Mutating an antibody against a Clostridium cytoskeletal protein

An aspartate, set in a short loop just after a tyrosine and a lysine, marked this site on a polymer-forming cytoskeletal protein from Clostridium sp. The neighboring strands offered hydrophobic side chains and exposed backbone. The binder was an antibody Fv, numbered here sequentially along each chain. All structures and binding outcomes were computed rather than measured.

Target sequence: MENKSDMKISGSGSISSGVYNDIKISGSGGILGDVDCNDIKISGSASCKGEIKANNLKVSGSSSFYKDVEVKEFLKIM

Starting antibody: VH: EVKLVESGGDLVKPGGSLKLSCAASGFEDMLLSRSWVRQTPDKRLEWVATIIINVSSTYYPDSVKGRFTISRDNAKNTLYLQIDSLKSEDTAIYFCARLTRDDNHYYWGQGTSVTVSS VL: DIVMTQSPATLSVTPGDRVSLSCRASQTTDGDYHWYQQKSHESPRLLIKFPTRRVSGIPSRFSGSGSGSDFTLSINSVEPEDVGVYYCQNEYDGKFTFGGGTKLEIK

A model of the two together, with the target as the first chain:
Amino acid sequence: MENKSDMKISGSGSISSGVYNDIKISGSGGILGDVDCNDIKISGSASCKGEIKANNLKVSGSSSFYKDVEVKEFLKIM
Amino acid sequence: EVKLVESGGDLVKPGGSLKLSCAASGFEDMLLSRSWVRQTPDKRLEWVATIIINVSSTYYPDSVKGRFTISRDNAKNTLYLQIDSLKSEDTAIYFCARLTRDDNHYYWGQGTSVTVSS
Amino acid sequence: DIVMTQSPATLSVTPGDRVSLSCRASQTTDGDYHWYQQKSHESPRLLIKFPTRRVSGIPSRFSGSGSGSDFTLSINSVEPEDVGVYYCQNEYDGKFTFGGGTKLEIK
């Protein structure tokens, strides 16, 4: 089994393309490419330039999504 | 077997409106993005609208922004394109397409013809 | 805005010829580049993505190359069924731009 990293951005950092476990963005970060993850939570204003595949997605800010967003289990946009 | 079937194309006068439909069947996941692409009589292809369905983001080129509106009805698995204030330049075959980069989820319909003429 | 310029506009060949179709973007972007084929009375189909990766089911005579702003579609031995129009396409920040097309025809 492959180990997956958690990623946490609480400022204006960026997340590269990749496979992650959980992603959490609470600032104005960016997702620069395609991501595949378990849970992703965005409570800020992210710019998501790649495709997103996730089991669970929560969004409680004002984010931009430019490509496909595929959510397998739970999607909540507040 | 995924199928996209467009309808609603017609002959209209400049300034008129049409609503195009794209019915989808055989889709395993209706929550992905879909697009409208038109082909003008000179065979050029022009993208005119995209919706990223589950986050409800919409995108248009400047040439049609404010006149074209993409929308969906997930209960009927149907995508719409409302095209208003039609100009002669809007004459084209309008394709409904899924422009994903995934080999398994790339599809185009057969198109519906729109002619804008006096 | 990105402009995609294709050359030549028309390419007349004999079956078995090796051919190259050119596509140039007006600027380099972080975006993706793809090649489509459209046969008469059909919808476009994707041939090559990321401009070097052949889509499943596309014959090995088709190949893509290039980077930055200059891209080439090659057919190493043209077959009669390859007649049609070929388009390059940029995808960038939710926008899609097609080239003007290259018509491939048999002499």

Each mutant was built from, and compared with, the best design up to that point, called the parent sequence.

The first mutant combined heavy-chain Ser33Arg and Ser56Asp. Ser33 had hydrogen-bonded to target Asp68 through both backbone and side chain, while Ser56 had no stable contact. This mutant was predicted to bind far less tightly than the parent sequence. It gave no reliable pose, and the two mutations could not be judged separately.

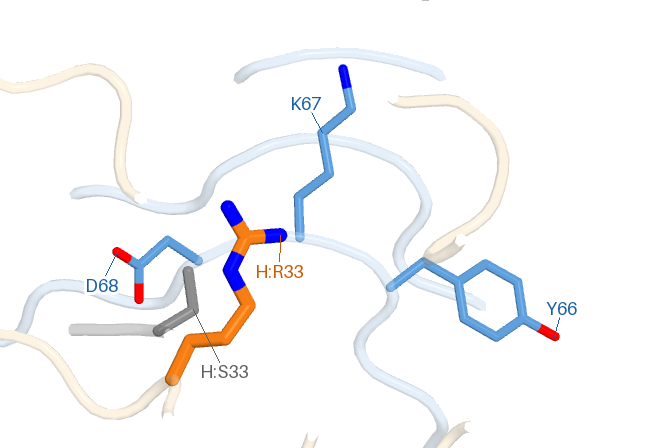
Heavy-chain Ser33Arg near target Tyr66, Lys67 and Asp68, with the old side chain gray, the new one orange and target residues blue. Each close-up shows one of several predicted models, with close polar atoms joined by dashes; only those that persist from model to model count as bonds in the text.

Heavy-chain Arg98His replaced a salt-bridge partner of target Asp68. When it was introduced, predicted binding weakened sharply, and the complex could not be modelled with confidence. Histidine is shorter and mostly neutral, so it probably could not sustain the charge pair.

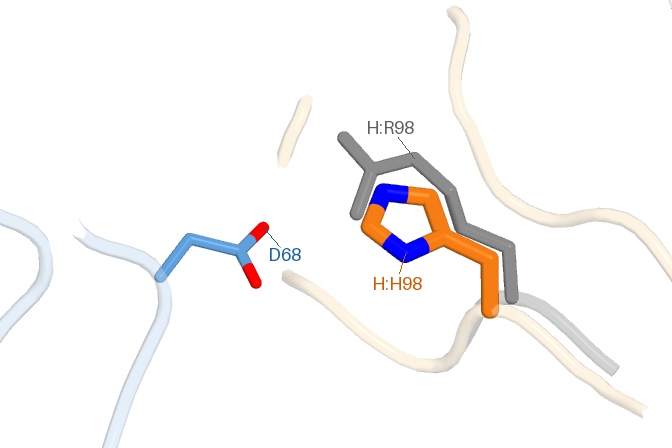
Heavy-chain Arg98His near target Asp68, overlaid on the parent pose.

Heavy-chain His105Gly removed a side chain with no persistent target contact. Computed affinity roughly matched that of the parent sequence, which was retained. Glycine made no contact either, suggesting that this position lay outside the interface.

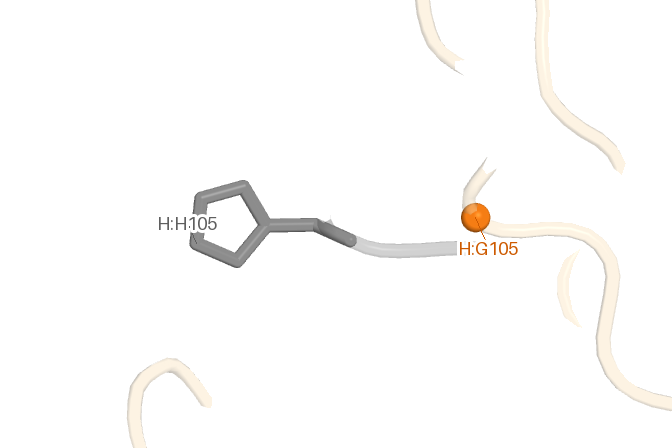
Heavy-chain His105Gly, with no target residue close enough to draw.

The next mutant carried heavy-chain Ser33Arg, Ser57Gln and Thr100Ser. Ser33 had bonded to target Asp68, Ser57 had grazed Phe65, and Thr100 had brushed Glu51 and Asp68. The mutant was predicted to bind more tightly and became the parent sequence. Arg33 kept the backbone bond to Asp68, lay against Lys67 and hydrogen-bonded to the Tyr66 backbone. Gln57 bonded to the backbone of Ser63 and Phe65 and rested on Ser64 and Phe65, while Ser100 made no lasting contact. Longer side chains reaching target backbone may have helped, though none was tested alone. Since Arg33 was tolerated here, suspicion for the earlier loss shifted toward Ser56Asp.

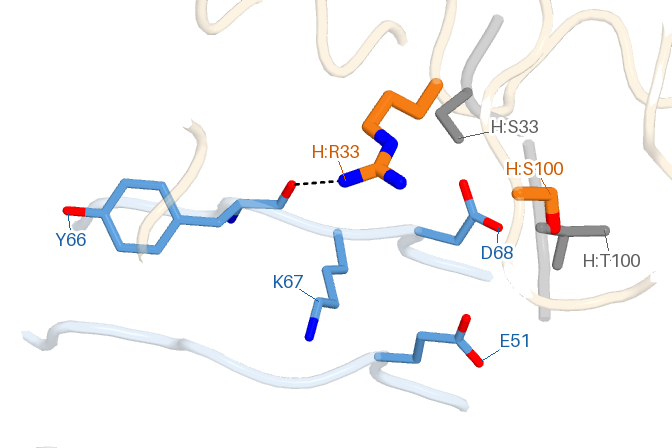
Heavy-chain Ser33Arg and Thr100Ser near target Glu51, Tyr66, Lys67 and Asp68.

Light-chain Glu91Ala trimmed an acid that only skimmed target Lys67 in this parent. With it in place, modelled binding fell steeply and no dependable pose emerged. So light a contact hardly explained the loss, although opposite charges can attract without touching.

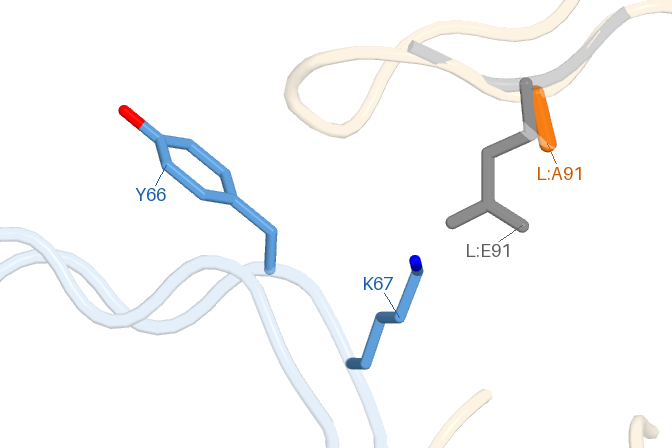
Light-chain Glu91Ala near target Tyr66 and Lys67, overlaid on the parent pose.

Heavy-chain Gln57Asn shortened the side chain bonded to the backbone of target Ser63 and Phe65. Predicted affinity dropped far below the parent's, and the pose became uncertain. The amide was preserved but had one less methylene behind it, so reach probably mattered.

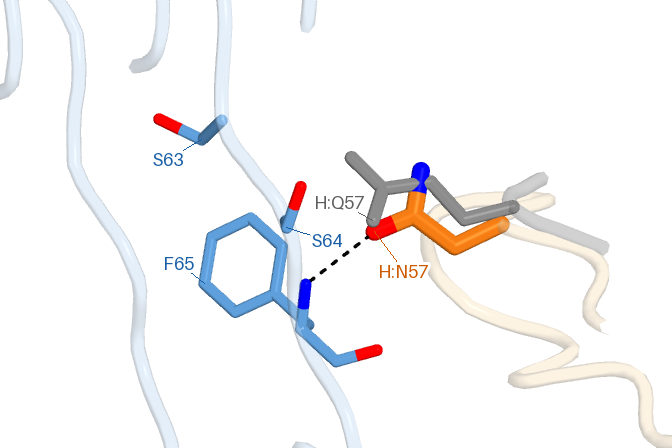
Heavy-chain Gln57Asn near target Ser63, Ser64 and Phe65.

Heavy-chain Asn54Gln lengthened a residue that had hydrogen-bonded to the backbone of target Val69 and touched Leu75. This mutant was expected to bind more tightly and became the parent sequence. Gln54 lay against Val69 and bonded to the Val71 backbone, while heavy-chain Gln57 stopped packing against Phe65. The extra length apparently let the amide find a better-placed partner along the strand.

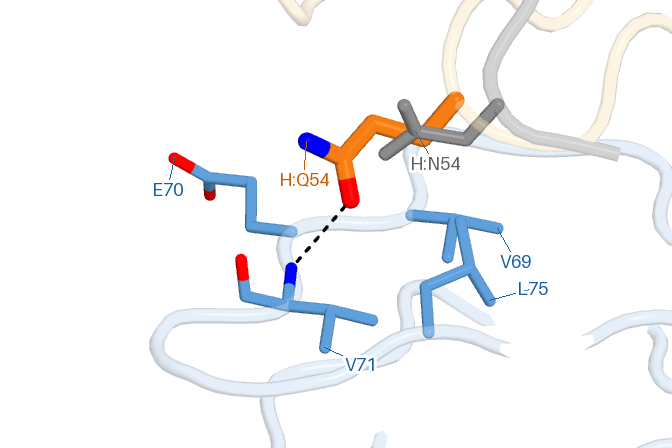
Heavy-chain Asn54Gln near target Val69, Glu70, Val71 and Leu75.

Heavy-chain Leu32His and Arg101Ser came together. Leu32 had rested on target Asp68 and Glu70, and Arg101 had formed salt bridges with Asp34 and Glu51 while lying against Lys67. On their introduction, computed binding weakened. His32 kept only Asp68, Ser101 merely grazed Glu51, and light-chain Glu91 lost the salt bridge it had by then formed with Lys67. The missing charge pairs were a plausible cause, but His32 may have contributed.

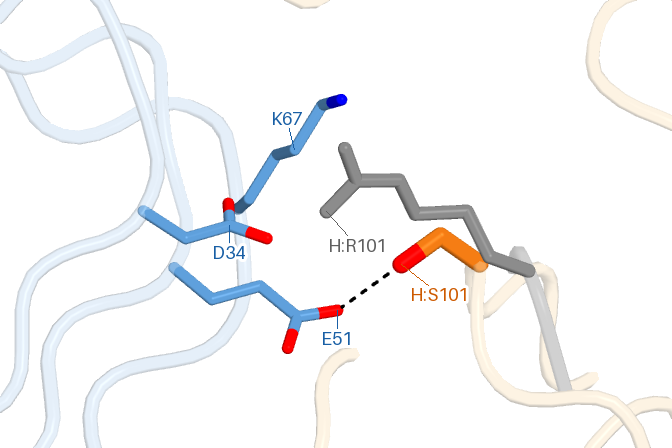
Heavy-chain Arg101Ser near target Asp34, Glu51 and Lys67.

Heavy-chain Val55Arg changed a residue nestled among target Phe65, Val69 and Ile77. Modelled affinity decreased greatly, with no credible pose. A long, charged side chain was probably a poor fit for this hydrophobic patch, where it would shed water without gaining a countercharge.

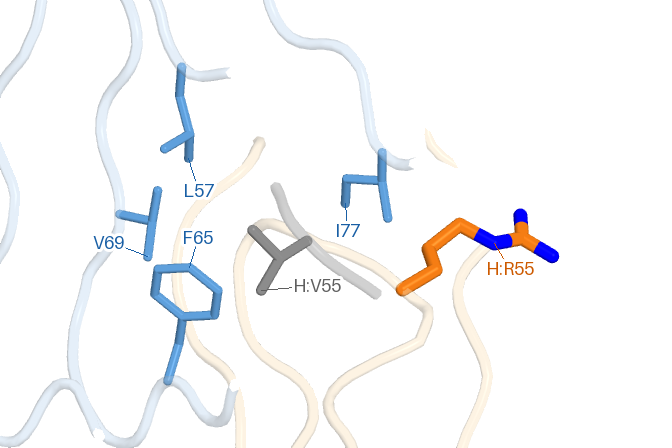
Heavy-chain Val55Arg near target Leu57, Phe65, Val69 and Ile77, overlaid on the parent pose.

Another mutant paired heavy-chain Ser100Asp with Arg101Gln. Ser100 had no regular contact, whereas Arg101 bridged to target Asp34 and Glu51 and touched Lys67. It was predicted to bind far less tightly and could not be placed reliably. Both mutations made the loop more negative beside target acids, so either could have been responsible.

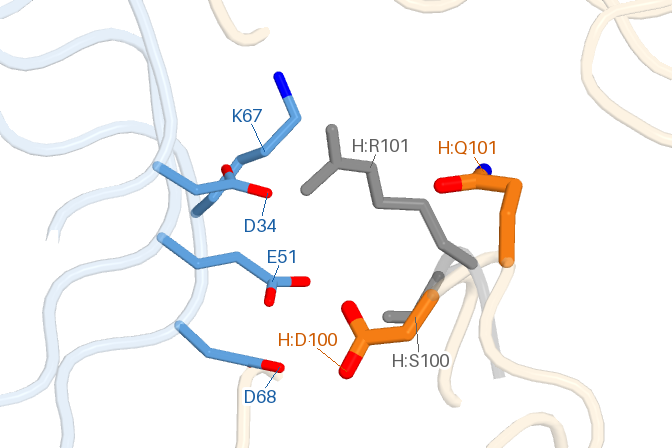
Heavy-chain Ser100Asp and Arg101Gln near target Asp34, Glu51, Lys67 and Asp68, overlaid on the parent pose.

Heavy-chain Gln54Phe was combined with light-chain Asp93Tyr. Gln54 had touched target Val69 and bonded to the Val71 backbone, while Asp93 had paired with Lys49 and touched Tyr66. With both introduced, predicted binding declined. Phe54 spread across Leu57, Phe65, Val69, Leu75 and Ile77, and Tyr93 lay against Lys49 and Tyr66. Elsewhere, light-chain Asp30 took over the Lys49 salt bridge, and heavy-chain Leu31 and Ser100 gained contacts, while heavy-chain Leu32, Ile52 and Val55 lost some. The added packing may not have repaid the lost backbone bond and disturbed neighbors.

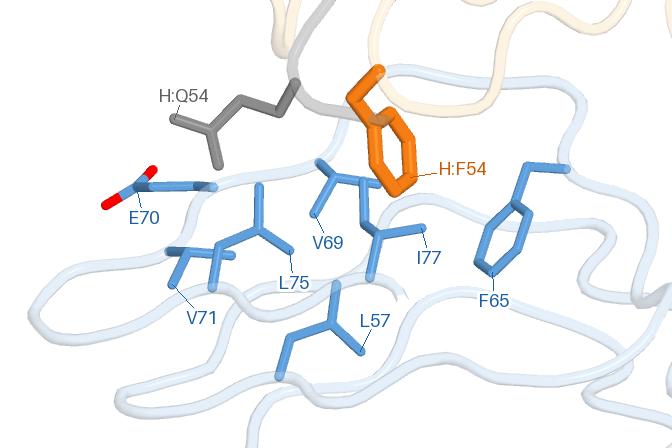
Heavy-chain Gln54Phe near target Leu57, Phe65, Val69, Val71, Leu75 and Ile77.

Heavy-chain Asp102Arg and Tyr106Asn altered two residues without consistent target contacts. Computed affinity increased, and this mutant became the parent sequence. Arg102 formed salt bridges with target Glu51, Asp68 and Glu70, while Asn106 stayed clear, and heavy-chain Asp29 moved near the like-charged Glu70. Reversing a charge beside this acidic cluster was the likelier benefit, though it was not isolated.

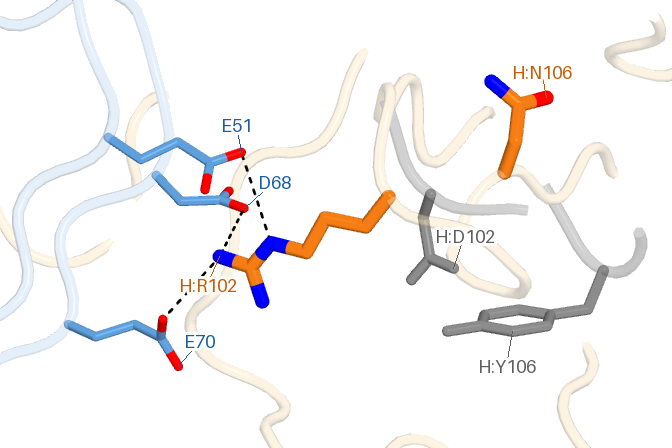
Heavy-chain Asp102Arg and Tyr106Asn, shown with target Glu51, Asp68 and Glu70.

Heavy-chain Ile52Gly, Gln54Val and Arg101Ala followed as a set. Ile52 had covered target Phe65, Tyr66, Lys67 and Val69. Gln54 now only rested on Val69, and Arg101 paired with Asp34 while lying against the like-charged Lys67. The mutant was expected to bind far less tightly and yielded no trustworthy pose. Packing and a salt bridge were presumably removed together, leaving no single culprit.

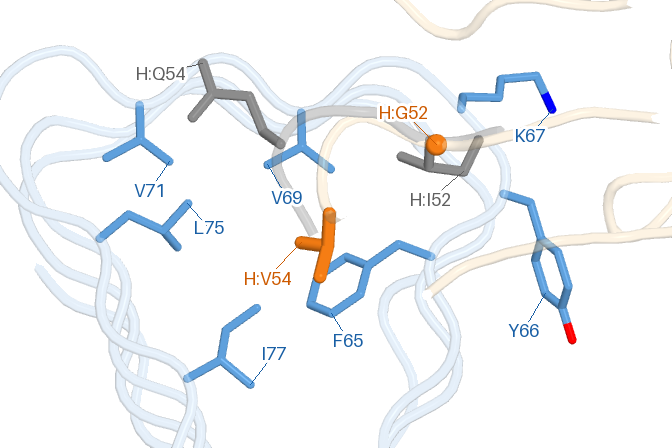
Heavy-chain Ile52Gly and Gln54Val near target Phe65, Tyr66, Lys67 and Val69, overlaid on the parent pose.

Light-chain Glu91Gln neutralized a residue that formed a salt bridge with target Lys67 in this parent. Once it was introduced, modelled binding weakened severely. Gln91 only brushed Tyr66 and Lys67. In the heavy chain, Arg98 lost its bridge to Asp68, Arg33 and Ser100 gained bonds to that aspartate, and Leu32 and Ile52 lost some packing. Because glutamine preserves glutamate's size, this result and the earlier alanine both pointed to the negative charge.

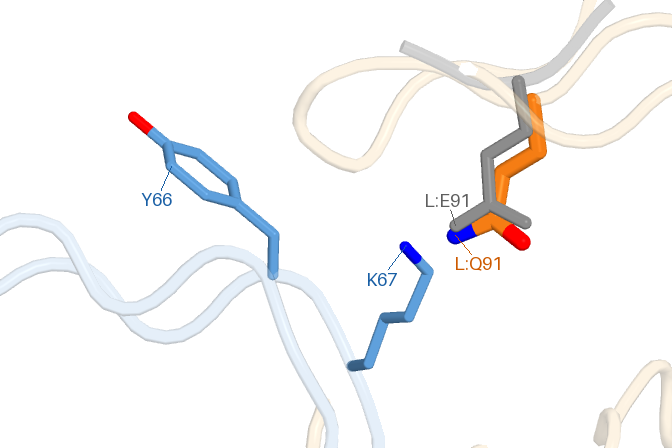
Light-chain Glu91Gln near target Tyr66 and Lys67.

Heavy-chain Leu32Phe, Ile52Thr and Arg102Thr were tested jointly. Leu32 had touched target Asp68 and Glu70, Ile52 had covered Phe65, Tyr66, Lys67 and Val69, and Arg102 had bridged to Glu51, Asp68 and Glu70. Predicted affinity decreased drastically, and no convincing complex was found. Lost salt bridges, reduced hydrophobic packing and crowding by Phe32 were all possible causes.

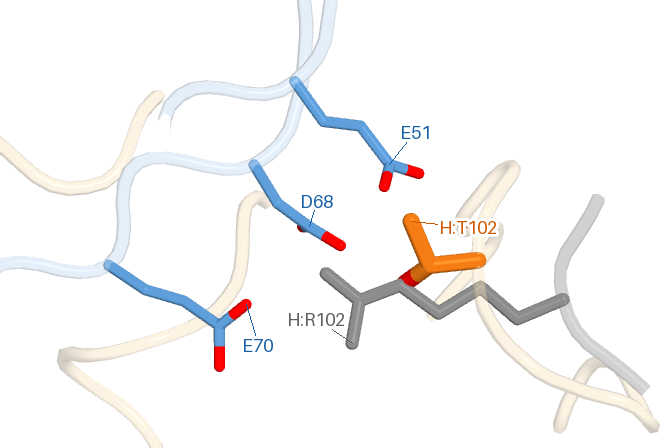
Heavy-chain Arg102Thr near target Glu51, Asp68 and Glu70, overlaid on the parent pose.

The best design overall carried heavy-chain Ser33Arg, Asn54Gln, Ser57Gln, Thr100Ser, Asp102Arg and Tyr106Asn, with the light chain unchanged. Its interface was modelled with confidence, and it was predicted to bind far more tightly than the starting antibody.

Final antibody: VH: EVKLVESGGDLVKPGGSLKLSCAASGFEDMLLRRSWVRQTPDKRLEWVATIIIQVSQTYYPDSVKGRFTISRDNAKNTLYLQIDSLKSEDTAIYFCARLSRRDNHNYWGQGTSVTVSS VL: DIVMTQSPATLSVTPGDRVSLSCRASQTTDGDYHWYQQKSHESPRLLIKFPTRRVSGIPSRFSGSGSGSDFTLSINSVEPEDVGVYYCQNEYDGKFTFGGGTKLEIK

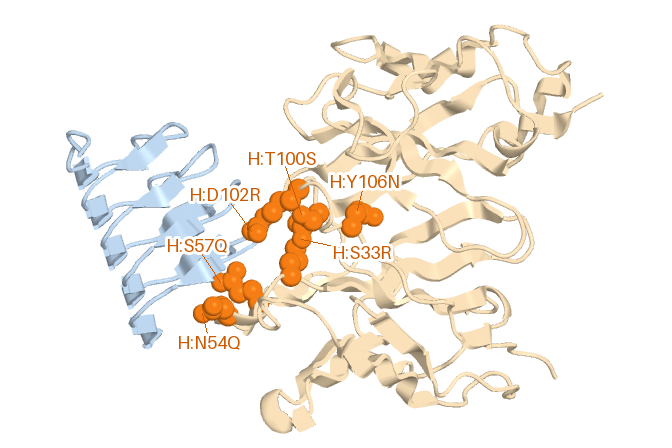
The whole final complex, with the target pale blue, the antibody pale orange and the changed side chains as orange spheres.

The predictions favored complementary charges around the target's Lys67 and Asp68. Heavy-chain Arg98 met Asp68, and light-chain Glu91, alongside light-chain Asp32, met Lys67. Mutants that also involved other positions supported arginines at heavy-chain 101 and 102, facing target Asp34, Glu51, Asp68 and Glu70. Along the strands, the models preferred glutamine to asparagine at heavy-chain 54 and 57, with heavy-chain Gln57, Arg33 and Tyr59 bonding to target backbone. Compact hydrophobic residues at heavy-chain 52 and 55 suited the patch around target Phe65, Val69 and Ile77. The changes to avoid, by these predictions, were neutralizing heavy-chain Arg98 or light-chain Glu91, swapping heavy-chain Gln57 for asparagine, putting charge into the hydrophobic patch and, less certainly, adding acids near the target's own.